The target was a DUF1795 domain-containing protein from Acinetobacter: MKKYELEISYPHQEEDEAEQLGSLSAEEILSTFKSINWQQLRILQLQMQAAITTFTVTDSDTEQSIQITLNELAPSGQLEFRLESDIEVEAQHKILGLFSLKNKDYVSFRSLTMSQVQQYLMTFLNEDLDSLKTQYQSGHSVSPISAASKA

The starting binder was a nanobody, numbered sequentially along its chain: EVQLVESGGGLVQPGGSLRLSCAASGFTISSYSMSWVRQAPGKGLEWIGRISRSGTTDYNPSLKSLVTISRDNSKNTLYLQMNSLRAEDTATYYCARDQQGGSRVYLGALDYWGQGTTVTVSS

The predicted pose of the binder on its target:
């Protein structure tokens, strides 16, 4: 059975006091994510100024990982998540208009709803990294003209 | 407004030492993890190390013997001490505010960056 390492850091804890929940199955990781009172943690983050909650899942075989965090300052006041990872993609993006930069880039998602972040978590836990990479690249692979005209 | 300003870069001979500073404004430096990152000419970003809110340091294993990160909370300033510098340590050095926790490093989680200070190691 495929196993993952889960680490959770709560706003009231020091960063080096993160809870190591050990080797868990994909089902156990998803169940744990759903059991967390994210709204209460959002409120706690607001009260504690700059404190963060992290939910980090590491694939025990590949050592690749994702980290889910809250954006407590989301304008809507609703739960909004960020997902960071060390999953590499090759992405071409222009930082300055005079060059095309081919750098290593990493799968990441911003402004995620609870439903969206659970879908990405499940995708990682199903080992479907190609789907994650494709989803990330489609969101960052925009025509400069098309992106500008739709803004 | 959050600002980070690095200083202390310059020309140094191989084997020399240098201390970089990062002055923070718009937030309290001890309320966040802070990282140092560098970029050598033509290369990608390389994470150097981090100091946590509690003051615990964590370093890139390949650089651990060469660097020390510290901070002065009364001056809201982060420091990077570098020793035994080599030509390959020539780079632009950045400080960044870290929005991540735990044992892993995600460069995408560094939300505010300074403009950088350039260190050149050359005889």
């Amino acid at each position: 059975m495929k196993k993952y390492e889960l680490e959770i850091s709560y706003p009231h804890q020091e960063e080096d006091e993160a809870e190591q929940l050990g080797s868990l199955s994909a089902e156990e990781i998803l169940s744990t994510f759903k059991s967390i009172n994210w709204q209460q943690l959002r409120i706690l983050q607001l009260q504690m100024q700059a404190a963060i909650t992290t939910f980090t899942v590491t694939d025990s075989d590949t050592e690749q990982s994702i980290q889910i965090t809250l954006n407590e300052l989301a304008p809507s006041g609703q739960l909004e998540f960020r997902l960071e990872s060390d999953i590499e993609v090759e992405a071409q993006h222009k930082i300055l208009g005079l060059f095309s930069l081919k750098n290593k880039d990493y799968v990441s998602f911003r402004s995620l709803t609870m439903s969206q972040v659970q879908q990405y978590l499940m995708t990682f836990l199903n080992e479907d990294l190609d789907s994650l990479k494709t989803q990330y690249q489609s969101g960052h692979s925009v025509s400069p003209i098309s992106a500008a005209s739709k803004a | 407004e959050v600002q980070l300003v690095e200083s202390g870069g310059g020309l140094v001979q191989p084997g020399g030492s240098l201390r970089l500073s990062c002055a923070a404004s718009g937030f309290t430096i001890s309320s966040y993890s802070m990282s140092w990152v560098r970029q050598a000419p033509g290369k990608g970003l390389e994470w150097i190390g981090r100091i946590s809110r509690s003051g615990t340091t964590d370093y890139n294993p390949s650089l651990k013997s060469l660097v020390t990160i510290s901070r002065d909370n009364s001056k809201n300033t982060l420091y990077l001490q570098m020793n035994s510098l080599r030509a390959e340590d020539t780079a632009t050095y950045y400080c960044a505010r870290d929005q991540q926790g735990g044992s892993r490093v995600y460069l995408g989680a560094l939300d505010y960056w300074g403009q950088g200070t350039t260190v050149t190691v050359s005889s």

All structures and outcomes described here were computed predictions, and none was tested by experiment.

## Candidate 1: Ser52His and Gln100Ser

The binder's Ser52, in CDR2, rested against target Glu15, while its Gln100, in CDR3, grazed target Glu15, Ile52, Thr54 and Gln67. The changes probably left the binder holding much more tightly, by prediction, and this became the current lead. His52 added a hydrogen bond to target Glu15, and Ser100 made only light contact. The binder's backbone gained a bond from Gln99 to target Arg82 and lost one from Gly108 to target Arg110. Histidine's longer reach may have helped, but neither change was tried alone.

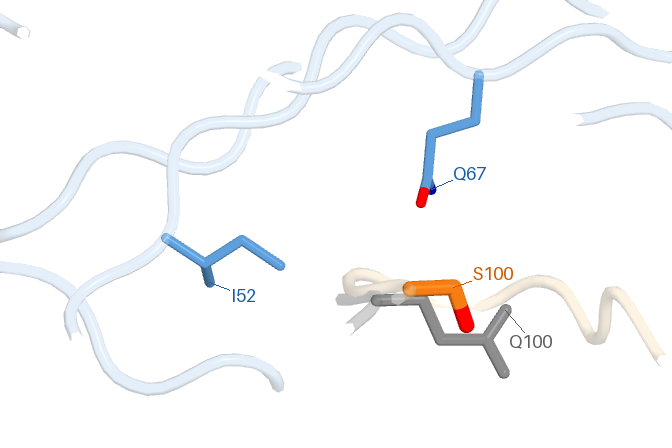
Gln100Ser is shown near target Ile52 and Gln67, with the old side chain gray, the new one orange and target residues blue. Dashes in these pictures mark polar contacts in a single prediction; some don't hold up in repeat predictions, and the text doesn't count them.

## Candidate 2: His52Ser, Gln99Leu and Ala109Phe

His52 bonded to target Glu15, Gln99's backbone bonded to target Arg82, and Ala109 in CDR3 lay against target Glu84. Predicted affinity was badly compromised, and the lead stood. No reliable binding arrangement emerged, so contacts could not identify the cause.

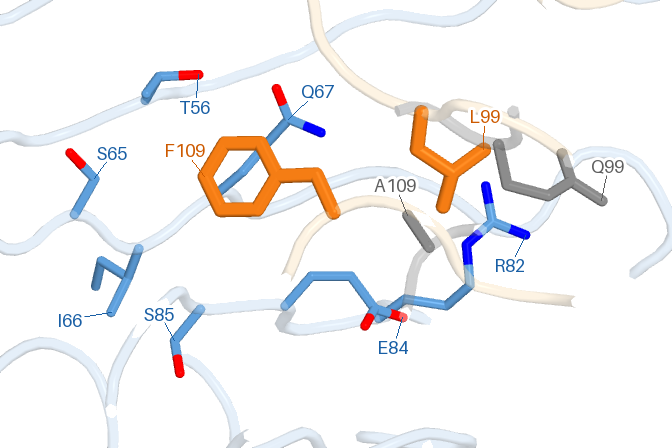
Ala109Phe and Gln99Leu are shown with target Gln67, Arg82 and Glu84.

## Candidate 3: Tyr106Asn and Gly108Trp

The binder's Tyr106, in CDR3, hydrogen-bonded to target Ser65 and covered the strand residues Ser65, Gln67, Glu84 and Ser85. Gly108 brushed the target's Glu84, Tyr106 and Arg110. With these changes, affinity was expected to fall steeply, and both were dropped. The binder could not be placed with confidence; losing the broad aromatic ring was one possible reason.

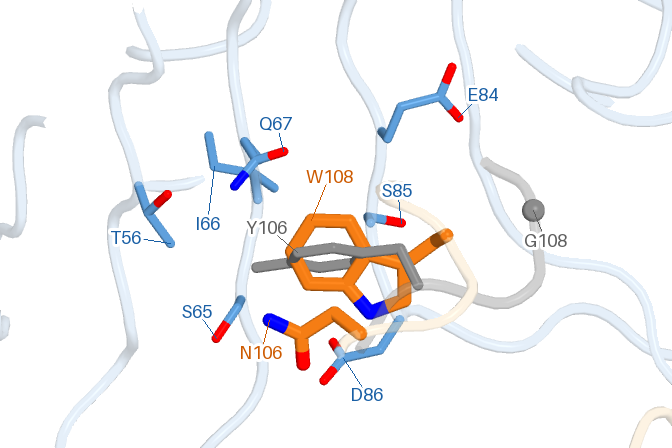
Gly108Trp and Tyr106Asn are shown with target Ser65, Gln67 and Glu84.

## Candidate 4: Thr56Ser, Arg104Lys and Gly108Lys

Thr56 in CDR2 touched target Asp16. Arg104 in CDR3 bonded to the target's Ser65 and Glu63 backbone and formed a salt bridge with its Asp86, while Gly108 made only glancing contact. With all three changes in place, the modelled binder plausibly bound better, and it became the current lead.

Ser56 skimmed target Glu15, and Lys104 lay against target Thr58. Lys108 formed a salt bridge with the target's Asp105, touched its Tyr106 and Ser108, and bonded to its Tyr136 and, through the backbone, its Arg110. Binder Gln39 gained a bond to target Asn103 as Gln99 lost its bond. The new contacts may have outweighed those surrendered.

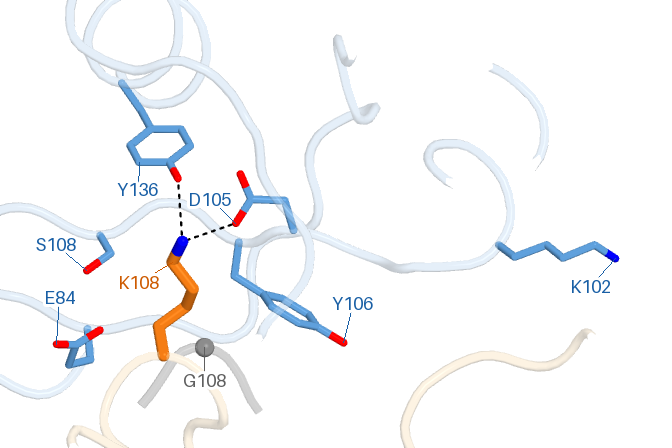
Gly108Lys is shown with target Asp105, Tyr106, Ser108 and Tyr136.

## Candidate 5: Gln99Leu and Lys108Gly

Gln99 now only grazed target Ile52 and Arg82, whereas Lys108 held its network around target Asp105. The prediction flagged a possible affinity gain, making this the current lead. Leu99 nestled against target Arg82 and Arg110, perhaps suiting their hydrocarbon stems, and Gly108 kept the backbone bond to target Arg110. The binder shifted, bringing its Arg53 to target Gln45 and Glu72 and its Ser54 to target Ala50. For all its contacts, the lysine side chain appeared dispensable.

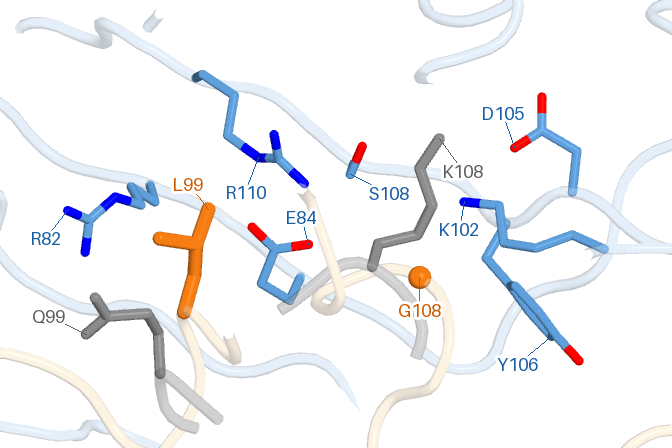
Lys108Gly and Gln99Leu are shown with target Arg82, Asp105 and Arg110.

## Candidate 6: Tyr32Phe and Gly108Met

Tyr32 in CDR1 lightly touched target Leu73 and Arg82, and Gly108 bonded to target Arg110. The changes probably left modelled binding much looser, and the lead was kept. Without a dependable complex, the loss went unexplained.

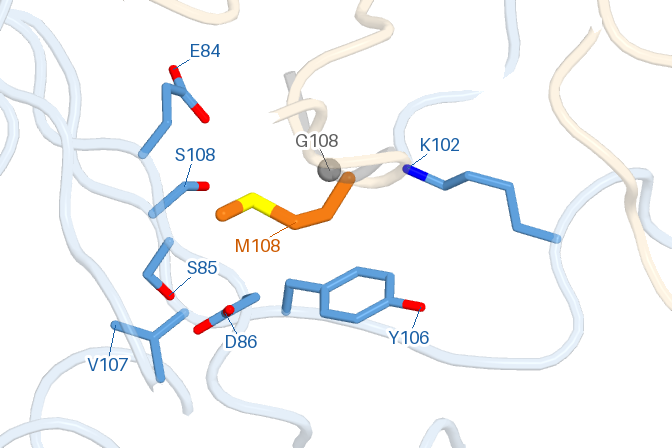
Gly108Met is overlaid on the lead's pose near target Glu84, Tyr106 and Ser108.

## Candidate 7: Tyr106Phe and Ala109Phe

Binder Tyr106 bonded to target Ser65 and covered its earlier patch plus target Asp86, while Ala109 met target Glu84. Computed affinity was severely compromised, and the pair was discarded. No trustworthy placement emerged. Both candidates carrying Phe109 had now ended this way, suggesting, without proof, that the ring was too bulky there.

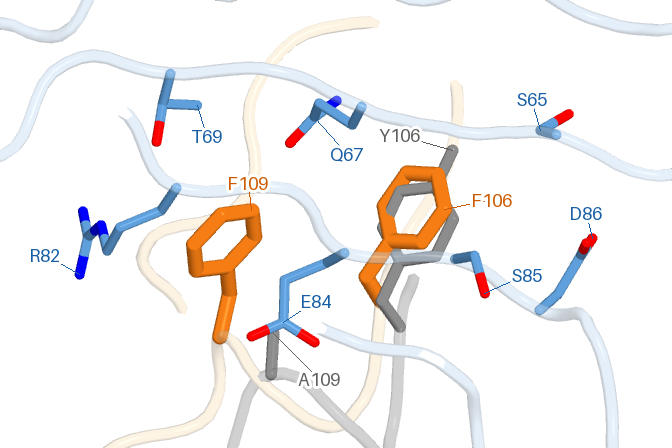
Tyr106Phe and Ala109Phe are shown with target Ser65, Thr69 and Glu84.

## Candidate 8: His52Ser and Tyr106Phe

His52 leaned on target Glu15, and binder Tyr106 offered its hydroxyl to target Ser65. With this pair, affinity was expected to fall, so the lead stayed. Ser52 bonded to target Glu15, while Phe106 still covered the strands but lacked the hydrogen bond. The binder moved, losing contacts from Arg53 to target Gln45 and from Ser54 to target Glu15 and Ala50. Either the hydroxyl or the histidine may have helped position it.

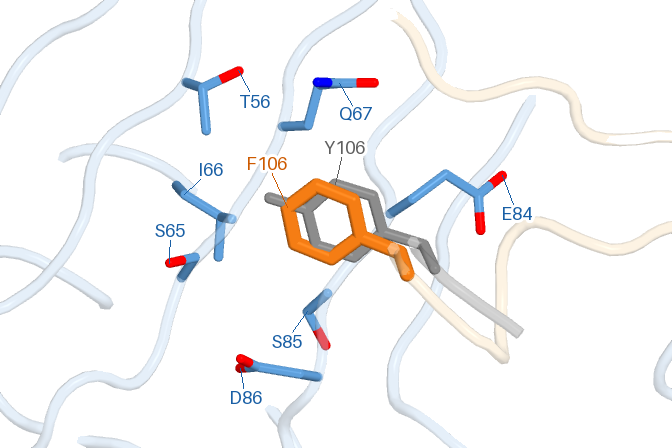
Tyr106Phe is shown with target Thr56, Ser65, Gln67 and Ser85.

## Candidate 9: Ser54Val and Ala109Gln

Ser54 in CDR2 bonded to target Glu14 and Glu15 and touched target Ala50; Ala109 sat against target Glu84. The prediction flagged a large affinity loss, and neither change was kept. Val54, having no hydroxyl, merely touched target Glu14. Gln109 added a bond to target Thr69, but the binder shifted and Arg53 lost target Gln45, Ile52 and Glu72. One new bond apparently could not repay those losses.

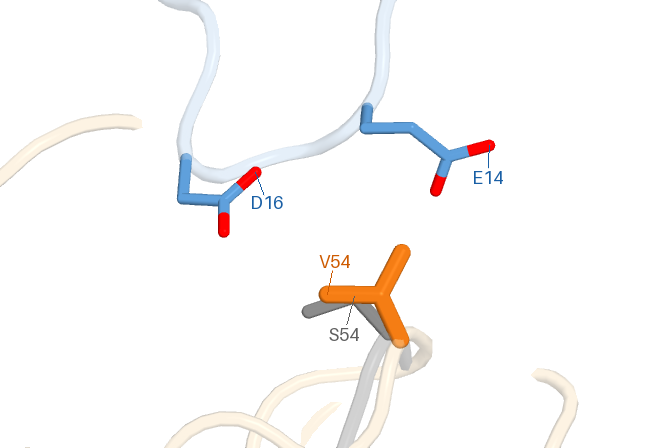
Ser54Val is shown near target Glu14 and Asp16, with the old binder overlaid on the new pose.

## Candidate 10: Ser30Gly and Gly101Ser

Ser30 in CDR1 brushed target Gln49, and the backbone of Gly101 in CDR3 bonded to target Gln67. The changes probably left the binder far weaker, by prediction, and the lead held. Gly30 made no lasting contact, while Ser101 kept the bond and touched target Ile52. Arg53 moved from target Gln45 and Glu72 to target Glu15, so a side chain at binder position 101 may have disturbed the fit.

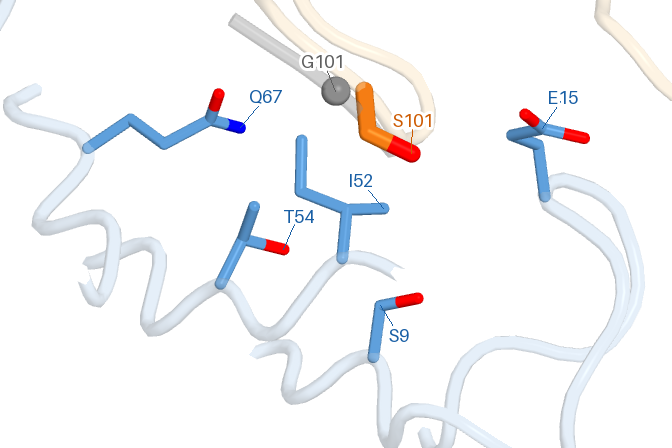
Gly101Ser is shown with target Ile52, Thr54 and Gln67.

## Candidate 11: Ser103Arg and Tyr106Thr

Ser103 in CDR3 bonded to target Glu7 through both backbone and side chain, and binder Tyr106 spanned the target's strands. Predicted affinity was heavily compromised, and the lead remained. Arg103 formed a salt bridge with target Glu7, but Thr106 reached only target Ser85, and Arg53 again moved toward target Glu15. Threonine was probably too small to replace the ring.

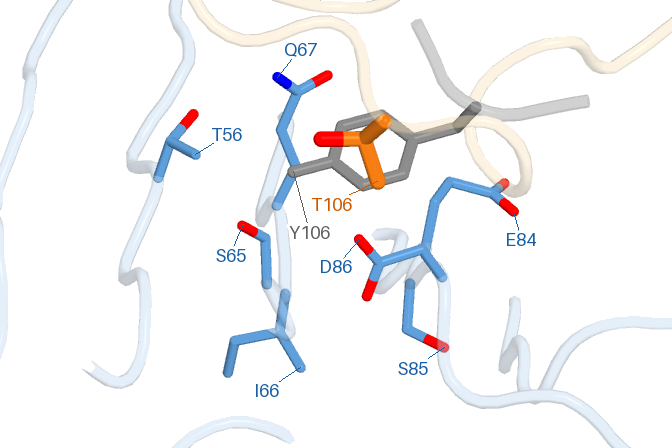
Tyr106Thr is shown with target Ser65, Gln67 and Ser85.

## Candidate 12: Gly101Phe and Tyr106Phe

The binder's Gly101 and Tyr106 bonded to target Gln67 and Ser65, respectively. With two phenylalanines, affinity was expected to drop sharply, and they were set aside. Phe101 pressed against target Ile52 and Thr54, Phe106 lacked the hydroxyl bond, and Arg53 lost target Gln45, Ile52 and Glu72. Phe101 may have competed with Arg53 for space.

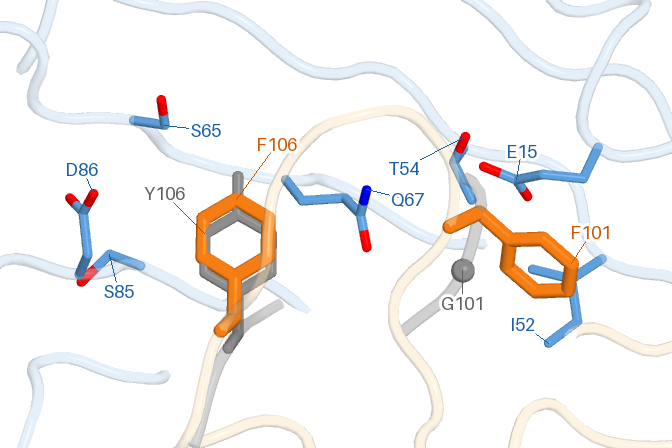
Tyr106Phe and Gly101Phe are shown with target Ile52, Thr54 and Ser65.

## Candidate 13: Gly101Ser and Lys104Leu

Gly101 bonded to target Gln67, and Lys104 rested on target Ser65. With these changes in place, the modelled binder plausibly bound far worse, leaving the lead unchanged. Its position was too uncertain to interpret, although Ser101 had accompanied a large loss before.

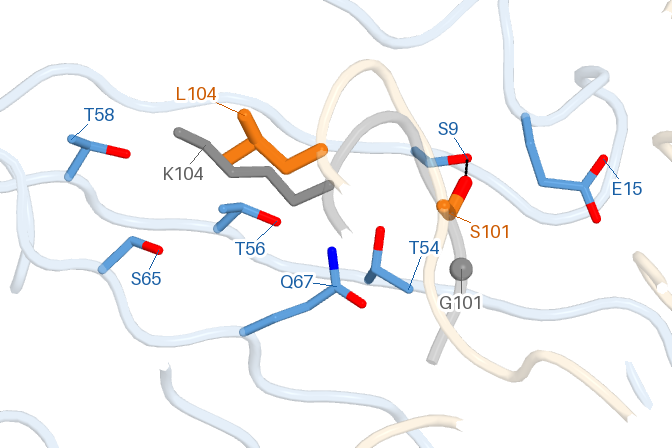
Gly101Ser and Lys104Leu are shown with target Thr58, Ser65 and Gln67.

## Candidate 14: Lys104Ile, Tyr106Lys and Ala109Tyr

These three binder residues together covered the target strands around Ser65 and Glu84. A large affinity loss was flagged by the prediction, and the lead was retained. No credible complex emerged, perhaps because the changes removed a well-seated ring while adding bulk nearby.

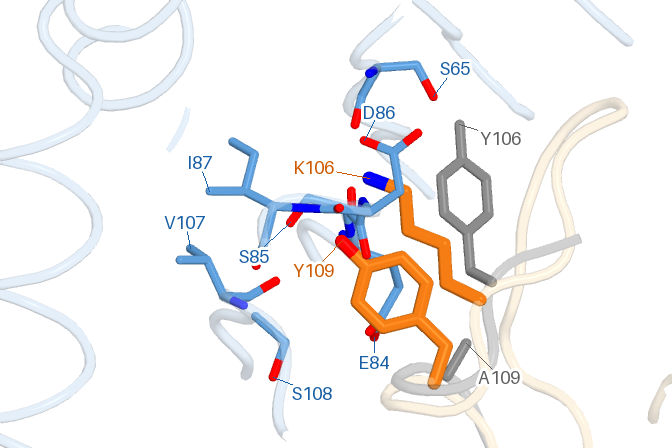
Tyr106Lys and Ala109Tyr are overlaid on the lead's pose near target Ser65, Glu84 and Asp86.

## Candidate 15: Arg53Lys, Gly101Arg and Leu110Ile

Arg53 in CDR2 bonded to the target's backbone at Gln45, Met48 and Ala50, touched its Ile52 and formed a salt bridge with its Glu72. Gly101 bonded to target Gln67, and Leu110 in CDR3 had no consistent contact. The changes probably left computed binding much weaker, and none was adopted.

Lys53 settled on target Glu15, and Ile110 stayed out of contact. Arg101 added bonds to the target's Ser9 and its backbone at Gln13, Glu14 and Ile52. These seemingly could not replace the network made by Arg53, whose forked tip offered more hydrogen bonds than lysine's amine.

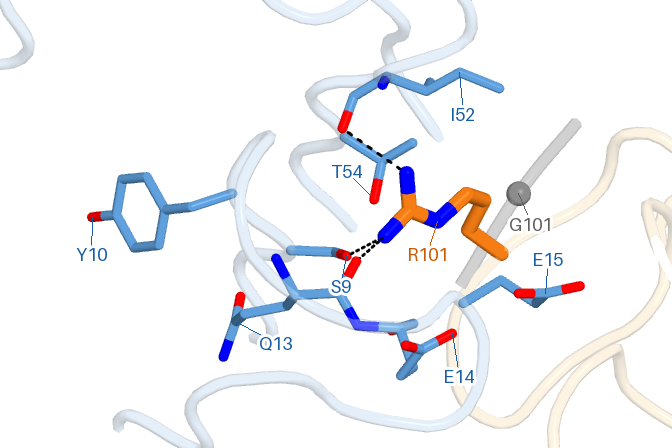
Gly101Arg is shown with target Ser9, Gln13, Glu14 and Ile52.

## Candidate 16: Gly101Leu and Tyr112Asn

Gly101 bonded to target Gln67, and Tyr112 in CDR3 scarcely reached target Ala151. Predicted affinity was greatly compromised, and the lead stood. No contacts could be read reliably, but the result fitted a preference for glycine at binder position 101.

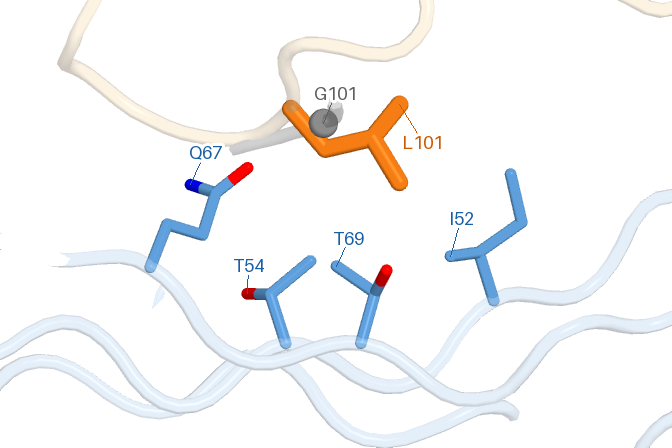
Gly101Leu is shown with target Ile52, Thr54, Gln67 and Thr69.

## Candidate 17: Arg53Leu and Gly102Ser

Arg53 gripped the target's backbone and its Glu72, while Gly102 in CDR3 skimmed target Glu7, Ser9, Glu15 and Thr54. With this pair, affinity was expected to fall a long way, and the lead was kept. The complex was uncertain, though leucine's inability to make arginine's polar bonds offered a likely reason.

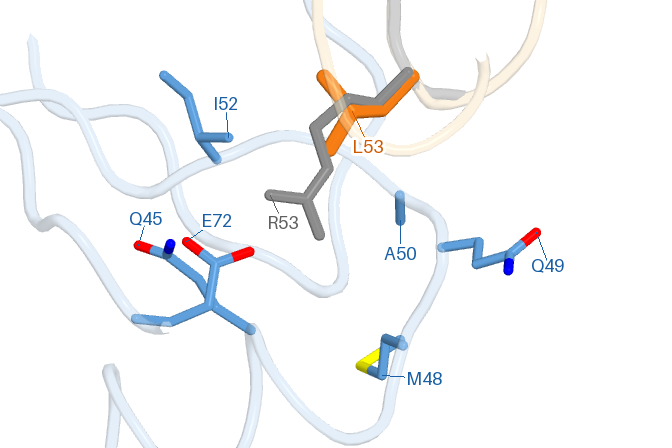
Arg53Leu is overlaid on the lead's pose near target Gln45, Met48, Ala50 and Glu72.

## What the predictions favored

Candidate 5 ranked best, with predicted binding far better than the start's. It carried Ser52His, Thr56Ser, Gln99Leu, Gln100Ser and Arg104Lys, and its interface was modelled with confidence.

Its sequence was: EVQLVESGGGLVQPGGSLRLSCAASGFTISSYSMSWVRQAPGKGLEWIGRIHRSGSTDYNPSLKSLVTISRDNSKNTLYLQMNSLRAEDTATYYCARDLSGGSKVYLGALDYWGQGTTVTVSS

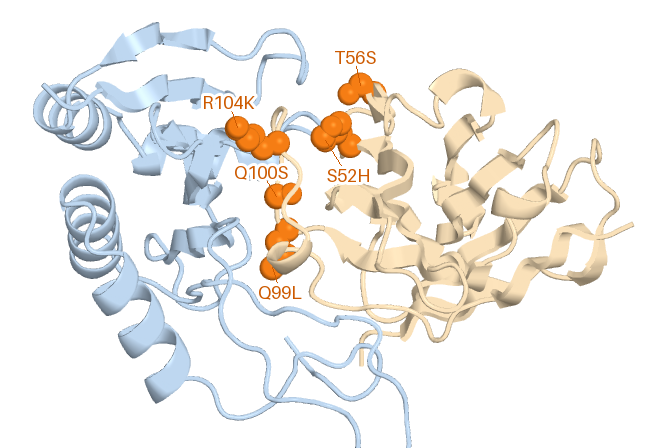
The final complex is shown with the target pale blue, the binder pale orange and side chains differing from the start as orange spheres.

Because changes always came in groups, preferences at single positions remained inferences. In CDR2, the predictions favored Arg53 to engage the target's backbone and Glu72, with polar His52, Ser54 and Ser56 around the target's acidic Glu14 and Glu15.

In CDR3, they favored Tyr106, with its ring across the target's strands and its hydroxyl on target Ser65, and hydrophobic Leu99 against target Arg82 and Arg110. Small residues did much of the rest: Gly101, Ser103 and Gly108 made backbone bonds to target Gln67, Glu7 and Arg110, respectively, and Ala109 fitted against target Glu84. The predictions argued against enlarging binder positions 101 or 109, replacing its Arg53 or Tyr106, or adding contacts at the cost of Arg53's network.